This site poses a mixed chemical problem: helices bearing nonpolar side chains lie beside loops and strands rich in carboxylates, so a binder must cover a greasy surface without stranding the neighbouring charges. The target was a DUF7574 domain-containing protein from Actinomycetes, possibly a single domain of it, and the binder was an antibody Fv.

Target sequence: MRANIYFSPEKSGLSIVGELDFSDGNYCFNYTVVWQNNTTHRLYMADDAGCSCPSPFEDTAIGDLTEITTPQVLITHLNKRFAAASNPSCDLGDIGALIQKARDIGNFTIDRAA

Starting design: VH: EVQLVESGGGLVQPKGSLKLSCAASGFTFSAYTMNWVRQAPGKGLEWVARISNKRNNYVTYYADSVKDRFTISRDDSQSMLYLQMNNLKTEDTAMYYCVRGSSAYWGQGTSVTVSS VL: DIQMTQSPASLSASVGETVTITCRASGNIFGFLAWFQQKQGKSPQLLVYNANILKDGVPSRFSGSGSGTQYSLKINSLQPEDFGSYYCQHLFSYISTFGGGTKLEIK

Co-folded model of the target and the binder:
Amino acid sequence: MRANIYFSPEKSGLSIVGELDFSDGNYCFNYTVVWQNNTTHRLYMADDAGCSCPSPFEDTAIGDLTEITTPQVLITHLNKRFAAASNPSCDLGDIGALIQKARDIGNFTIDRAA
Amino acid sequence: EVQLVESGGGLVQPKGSLKLSCAASGFTFSAYTMNWVRQAPGKGLEWVARISNKRNNYVTYYADSVKDRFTISRDDSQSMLYLQMNNLKTEDTAMYYCVRGSSAYWGQGTSVTVSS
Amino acid sequence: DIQMTQSPASLSASVGETVTITCRASGNIFGFLAWFQQKQGKSPQLLVYNANILKDGVPSRFSGSGSGTQYSLKINSLQPEDFGSYYCQHLFSYISTFGGGTKLEIK
């Protein structure tokens, strides 16, 4: 199954919590997206960038996602992305709001099968 | 070059109305969240209102002090940000700044004086 | 909503001195704090974002620090152009607030 996790996340048991664009919005995209697993409520993220023809996340499988094991993982990642962008269309308020939402709804309980 | 130019300020009586405009250029306006921030004479900065970008469906937020009296809006085809101010009070007297997101880009401001 | 308490409200210092301005948030803002400089008659200008990252073009004598609820802006070796007003702002939600400001005056 090659359902696109960004356009049809529910087909993979996911919901989009939020997304940020680190591009300047001119023909291109540079997204970070946060998903939640609908059953476990654990959070995951991935980045994707492209211009013109490629659809966002068209080649991204569930196994490619990075689990957000603590809010600090998301905070560090987003701050690094914002600092690296030359003229991002998202702003710090958008970033802060996404982090606050993730903290509010995410399941960060340590339940390791190791 | 990013430019933000406010206009529409002036002298208005209490309970009056005024509409501020901000003309934006030098960037893809529809991609950015926009804000109004004000500063009363001799006082500090106060955030007033925020409107998200096209991708985030133009969601609006207001400071409690202006909620239900002010309306932020935008016209992406003309690269314009607006602030409709109704039922004005003397405490609304301030310089009003147009601000792109949380970034370094502020306009020079337009002055609003609410006085009888 | 998170409130910002900025201190001192005013500060007199001489050229060459080092000064520190502080902001306290009423709740954890996880480093989502910016510092602005406003010279008399001008619009505010961003100095520092994410608590400790200098905006491009800002002199290295400025530095930001802090975490949790406590944040500081330090200005080493004050120059004549550094006098003016300074504001912090939290950016940890769609509803943000500024500190009350610090007026930095020449002694």

All structures and changes in binding were predicted by computer, and none was measured experimentally. H: and L: mark the antibody's heavy and light chains, each numbered sequentially, and unprefixed residues belong to the target.

## Trial 1

L:Tyr49Phe removed the hydroxyl from a framework residue that lay against Phe82 and Leu92. The variant ranked higher than the starting design, and the mutation was kept. The ring now packed on Phe82 and Ala83, a nonpolar helical patch that may have suited a plain phenyl group.

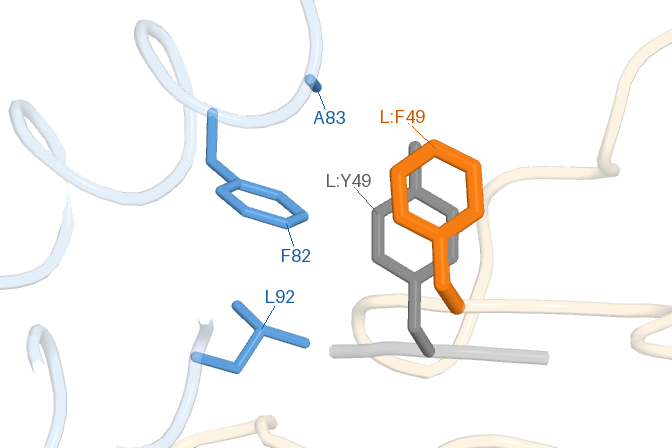
L:Tyr49Phe beside Phe82, Ala83 and Leu92, with the old side chain in gray, the new in orange and target residues in blue. These views use one predicted model apiece and draw its polar contacts as dashes; the text goes by what most predictions agree on, which may be fewer bonds.

## Trial 2

H:Tyr32Phe, H:Ser102Asp and L:Phe30Pro were combined with the reversion L:Phe49Tyr. H:Tyr32 had hydrogen-bonded to Asn87, H:Ser102 to the Leu92 backbone, and L:Phe30 had covered Ile75 and Arg103. The modelled interface deteriorated sharply, leaving no reliable binding geometry. Losing the H:Tyr32 hydroxyl or placing a carboxylate near Asp91 could have contributed, but the effects were inseparable.

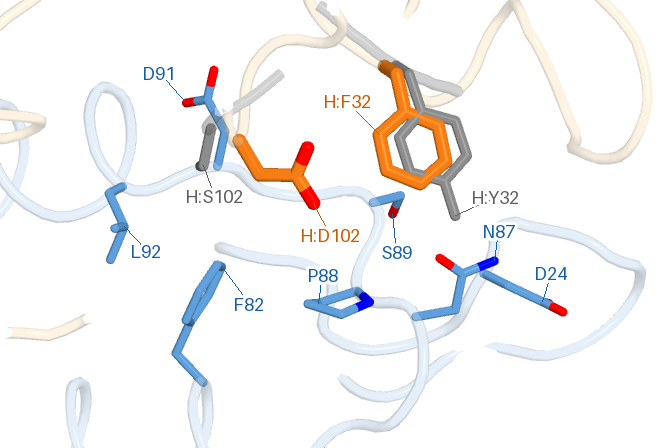
H:Tyr32Phe and H:Ser102Asp near Asn87, Asp91 and Leu92, superimposed on the earlier pose.

## Trial 3

H:Ala31Ile enlarged a CDR-H1 residue that grazed Asp24, Gly25 and Ser89, while L:Phe30Leu replaced the ring on Ile75 and Arg103. The pair ranked far lower than the best design so far. The leucine retained both partners and the isoleucine packed on Asp24 and Ser89, but H:Thr28 lost its packing on Gly25, as did H:Arg55 on Glu19. Extra bulk at H:31 may have displaced the heavy-chain loops.

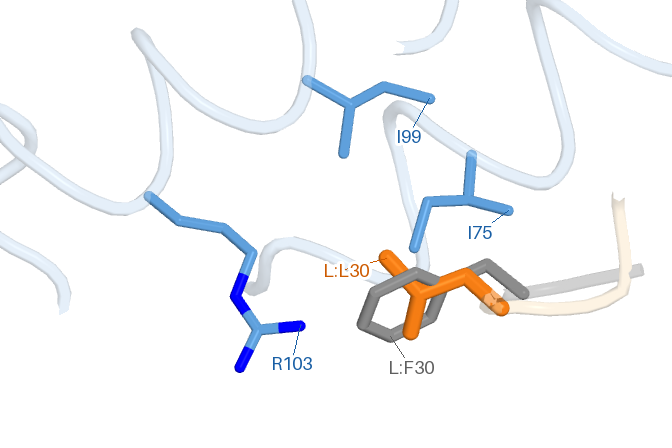
L:Phe30Leu beside Ile75, Ile99 and Arg103.

## Trial 4

H:Arg55Ile altered a CDR-H2 residue that formed a salt bridge with Glu19 and both packed against and hydrogen-bonded to Tyr31. This mutation alone caused a large fall in rank. No dependable pose emerged, probably because isoleucine has neither the reach nor the charge to engage these strand residues.

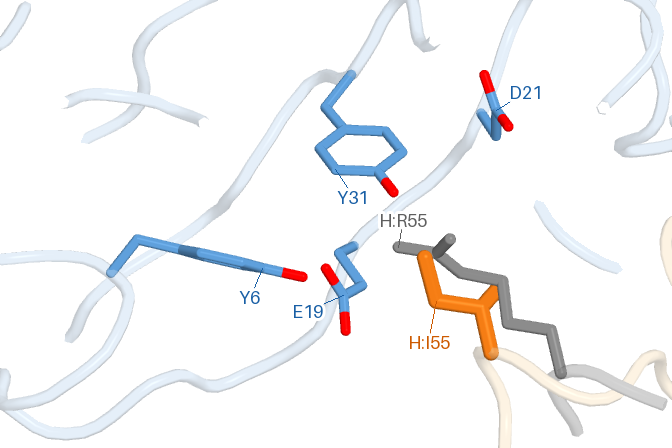
H:Arg55Ile near Glu19, Asp21 and Tyr31.

## Trial 5

H:Arg50Leu, H:Arg55Val, H:Ser102Gly and L:Phe30Ile were made together. The arginines had paired with Asp91 and Asp94 (H:Arg50) and Glu19 (H:Arg55), while the other residues touched Leu92 and the Ile75 patch. The variant ranked far lower and could not be placed with confidence. Given trial 4, losing H:Arg55 might have sufficed.

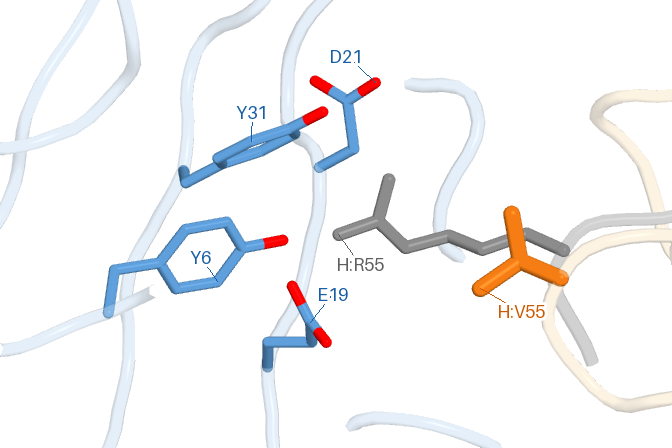
H:Arg55Val near Glu19, Asp21 and Tyr31, overlaid on the earlier pose.

## Trial 6

H:Arg50Glu reversed the charge facing Asp91 and Asp94. With it came H:Ala31Thr, H:Asn56Leu and L:Asn50Trp, at residues lightly touching the Asp24 loop, Asp94 and the Asn79 region, respectively. A severe deterioration of the modelled interface followed, and the pose became uncertain. Repulsion between carboxylates was one plausible cause, and crowding by tryptophan another.

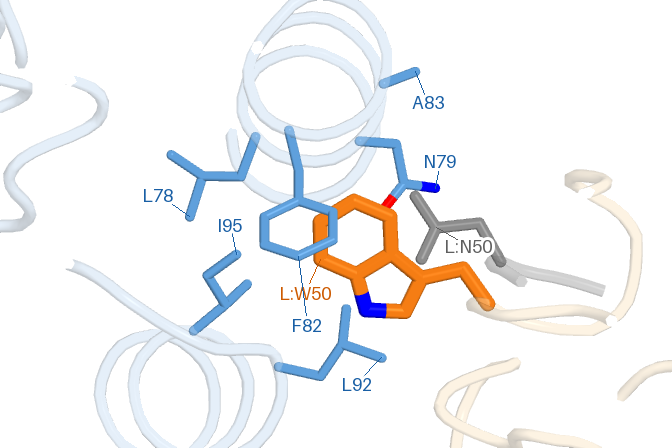
L:Asn50Trp among Asn79, Phe82, Ala83 and Leu92.

## Trial 7

L:Leu91Arg introduced a charge in CDR-L3, where leucine had packed on Leu92 and shared a backbone hydrogen bond with Gly93. The design ranked much lower, with no credible docking arrangement. Although Asp91 was nearby, this position seemingly needed nonpolar contact, and burying a guanidinium group would be costly.

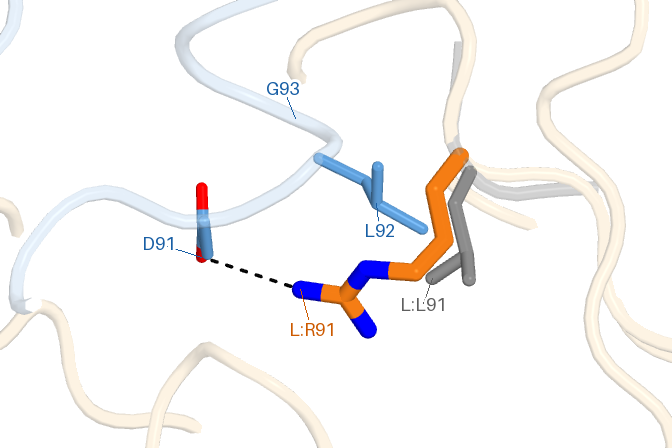
L:Leu91Arg beside Asp91, Leu92 and Gly93.

## Trial 8

The mutations were H:Ala31Phe, H:Tyr32Asp, H:Arg55Tyr and H:Arg100Lys. H:Ala31 had skimmed the Asp24 loop, H:Tyr32 and H:Arg100 had hydrogen-bonded to Asn87, and H:Arg55 had engaged Glu19 and Tyr31. This combination fell far below the best design so far. Its pose was unresolved, perhaps because polar anchors on separate parts of the target were disturbed at once.

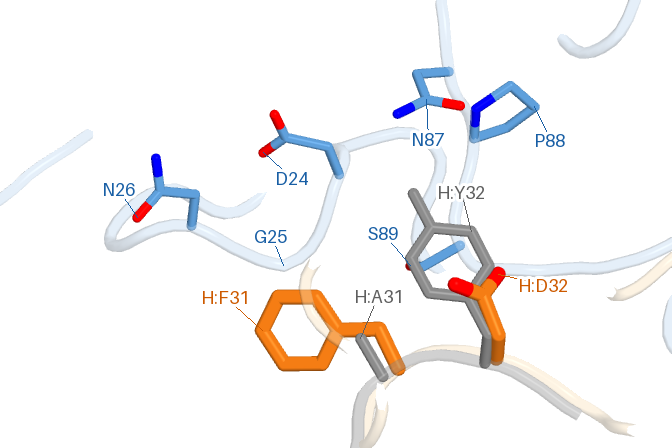
H:Tyr32Asp and H:Ala31Phe near Asp24, Gly25, Asn87 and Ser89, placed on the earlier pose.

## Trial 9

H:Thr28Ile, L:Phe30Leu, L:Leu91Phe and L:Phe92Leu changed residues resting, in order, on Gly25, on Ile75 and Arg103, on Leu92, and on Gly96 and Ile99. The modelled interface improved, and all four were carried forward.

H:Ile28 reached Asn26 as well as Gly25. L:Leu30 and L:Phe91 kept their packing partners, although the latter lost the backbone bond to Gly93. L:Leu92 packed on Gln100 and formed a backbone hydrogen bond with Ala97. Redistributing nonpolar bulk may have seated the light chain better, but no single mutation could be credited. The presence of L:Phe30Leu here pointed toward H:Ala31Ile as the liability in trial 3.

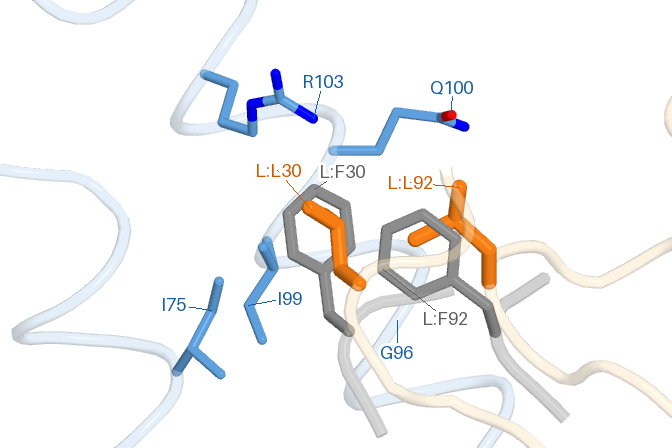
L:Phe92Leu and L:Phe30Leu against Ile75, Gly96, Ile99, Gln100 and Arg103.

## Trial 10

L:Phe32Ile shrank a CDR-L1 side chain that pressed on Ile95, Gly96 and Ile99. It ranked higher and was retained. The isoleucine only brushed Leu92, Gly96 and Ile99, so the contacts did not explain the gain, though relief of crowding was conceivable.

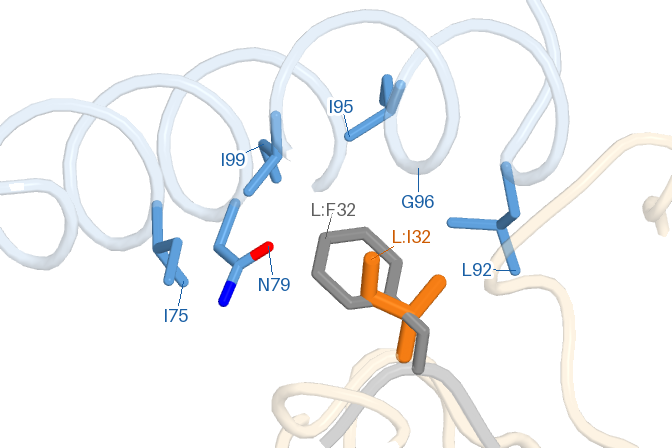
L:Phe32Ile near Leu92, Ile95, Gly96 and Ile99.

## Trial 11

H:Thr33Ala trimmed a residue at the fringe of Asp91, and L:Tyr94His replaced a ring lying over Gly93, Asp94 and Ala97. Together they improved the modelled interface, giving a new best design so far. The alanine remained marginal, whereas the histidine packed on Gly93 and Asp94 and hydrogen-bonded to the latter. That bond may have helped, although the mutations were not tested separately and L:Asn50 lost a hydrogen bond to Asn79.

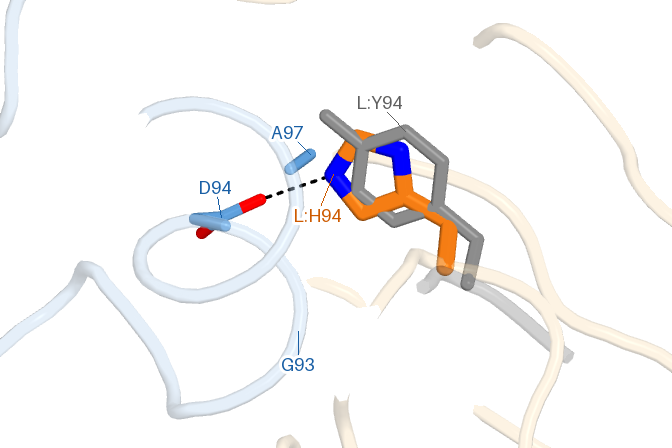
L:Tyr94His beside Gly93, Asp94 and Ala97.

## Trial 12

L:Phe49Tyr restored the hydroxyl to the ring on Phe82 and Ala83. The rank was essentially unchanged, and phenylalanine stayed. Tyrosine made the same contacts, and L:Asn50 regained its bond to Asn79. The advantage seen in trial 1 thus appeared to depend on the surrounding residues.

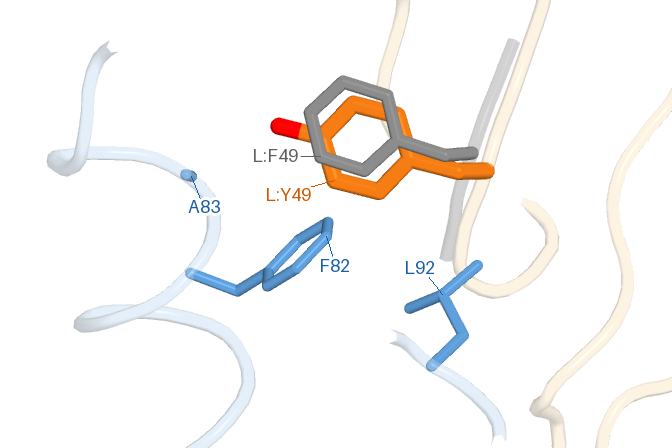
L:Phe49Tyr beside Phe82, Ala83 and Leu92.

## Trial 13

L:Leu92Ala shortened a residue that packed on Gln100 and bonded through its backbone to Ala97. The modelled interface held level, and the mutation was not adopted. Alanine made only glancing contact with Gly96, Ala97 and Gln100, but L:Leu30 and L:Ile32 picked up packing along the same helix, possibly compensating.

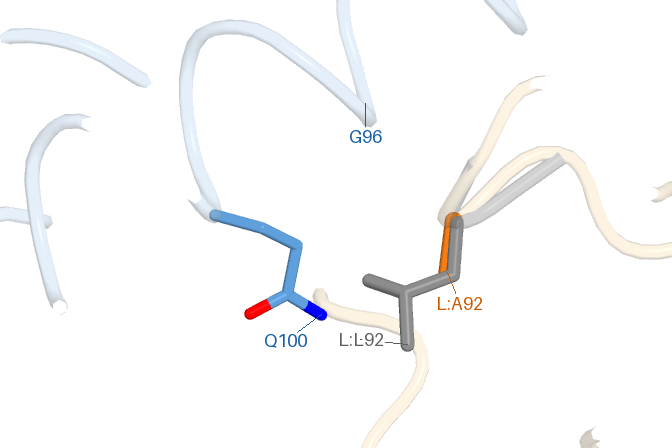
L:Leu92Ala near Gly96 and Gln100.

## Trial 14

L:Leu30Arg, L:Ile32Glu, L:Phe49His and L:Leu92Arg put polar or charged groups in place of side chains packed on Ile75 and Arg103, Leu92, Phe82 and Ala83, and Gln100, respectively. The rank dropped steeply, and no trustworthy complex was obtained. Burying charges against the helices, including an arginine near Arg103, was probably unfavorable.

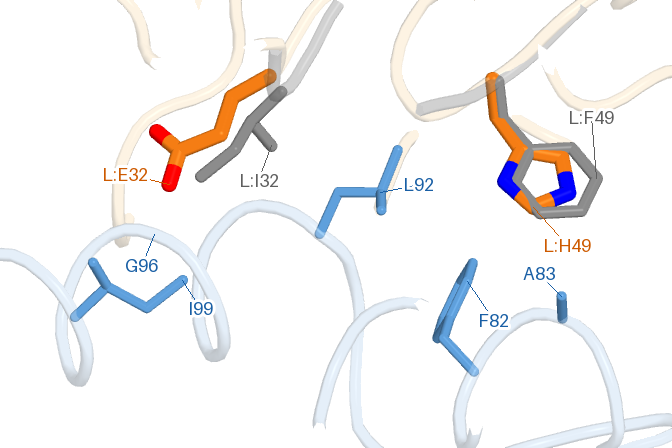
L:Phe49His and L:Ile32Glu near Phe82, Ala83, Leu92 and Ile99, superimposed on the earlier pose.

## Trial 15

H:Tyr32Ile changed the residue that hydrogen-bonded to the Asn87 backbone and covered Pro88 and Ser89, and L:Ile53Met changed a CDR-L2 contact with Ala83. The modelled interface deteriorated greatly. Methionine still met Ala83, but H:Ile32 retained only Ser89, making the loss of the tyrosine the likelier cause.

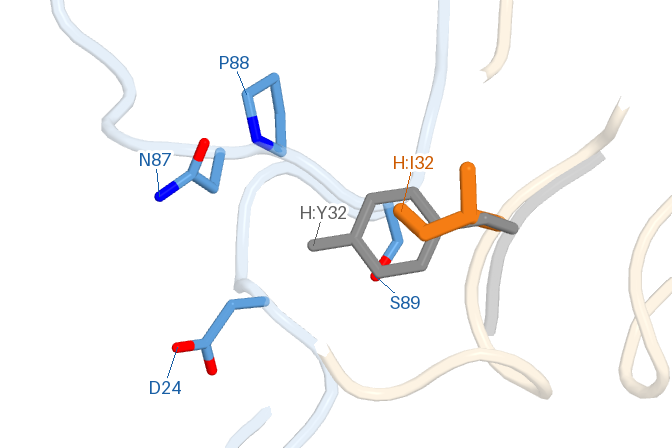
H:Tyr32Ile beside Asp24, Asn87, Pro88 and Ser89.

## Trial 16

H:Ile28Thr reverted the residue on Gly25, and L:Phe91Met replaced the ring on Leu92. The variant ranked lower and was set aside. Threonine barely reached the Gly25 loop, while methionine packed on Leu92 and Gly93. Weaker loop packing or a more flexible side chain at L:91 could each have been responsible.

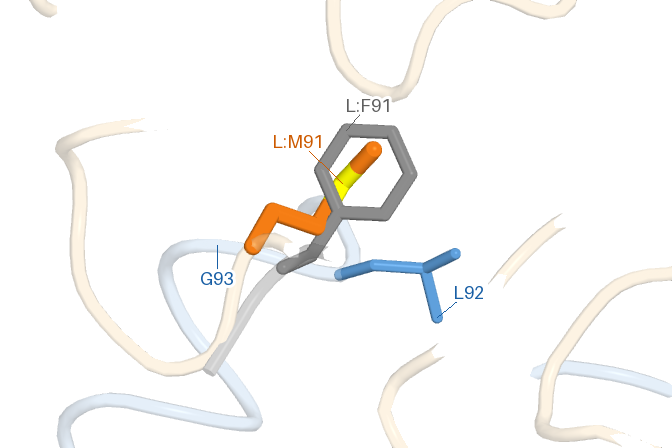
L:Phe91Met beside Leu92 and Gly93.

## Final design

The best design overall came from trial 11 and ranked far higher than the start, with a confidently predicted interface. It carried H:Thr28Ile, H:Thr33Ala, L:Phe30Leu, L:Phe32Ile, L:Tyr49Phe, L:Leu91Phe, L:Phe92Leu and L:Tyr94His.

Final sequence: VH: EVQLVESGGGLVQPKGSLKLSCAASGFIFSAYAMNWVRQAPGKGLEWVARISNKRNNYVTYYADSVKDRFTISRDDSQSMLYLQMNNLKTEDTAMYYCVRGSSAYWGQGTSVTVSS VL: DIQMTQSPASLSASVGETVTITCRASGNILGILAWFQQKQGKSPQLLVFNANILKDGVPSRFSGSGSGTQYSLKINSLQPEDFGSYYCQHFLSHISTFGGGTKLEIK

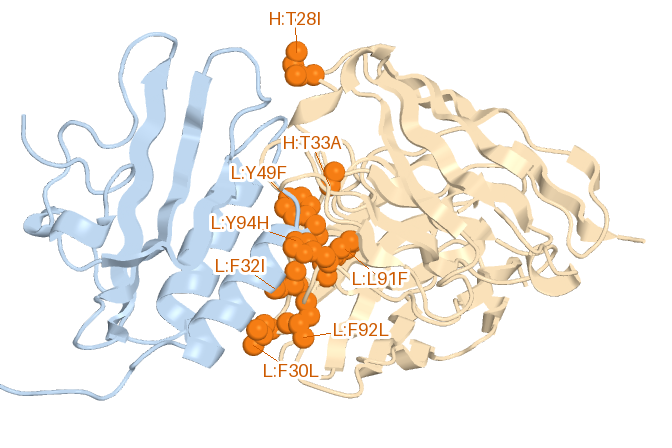
The final complex, with the target in pale blue, the binder in pale orange and mutated side chains as orange spheres.

## What the predictions favored

On the target's polar side, the predictions favored arginine at H:55, which finally bridged Glu19 and Asp21 and engaged Tyr31. Evidence for H:Arg50 against Asp91 and Asp94, and for H:Tyr32, H:Arg100 and H:Ser102 along the Asn87 to Leu92 stretch, came only from combined mutations but pointed toward keeping them. Histidine at L:94 suited Asp94, and isoleucine at H:28 suited Gly25, though neither was tested alone.

Against the helices, the predictions favored nonpolar side chains matched in size: leucine at L:30 on Ile75 and Arg103, isoleucine rather than phenylalanine at L:32, phenylalanine at L:91 on Leu92, and an aromatic ring at L:49 on Phe82 and Ala83. L:92 tolerated either leucine or alanine. They argued against stripping arginines from the acidic patches, charging the helix-facing positions and, less certainly, enlarging H:Ala31.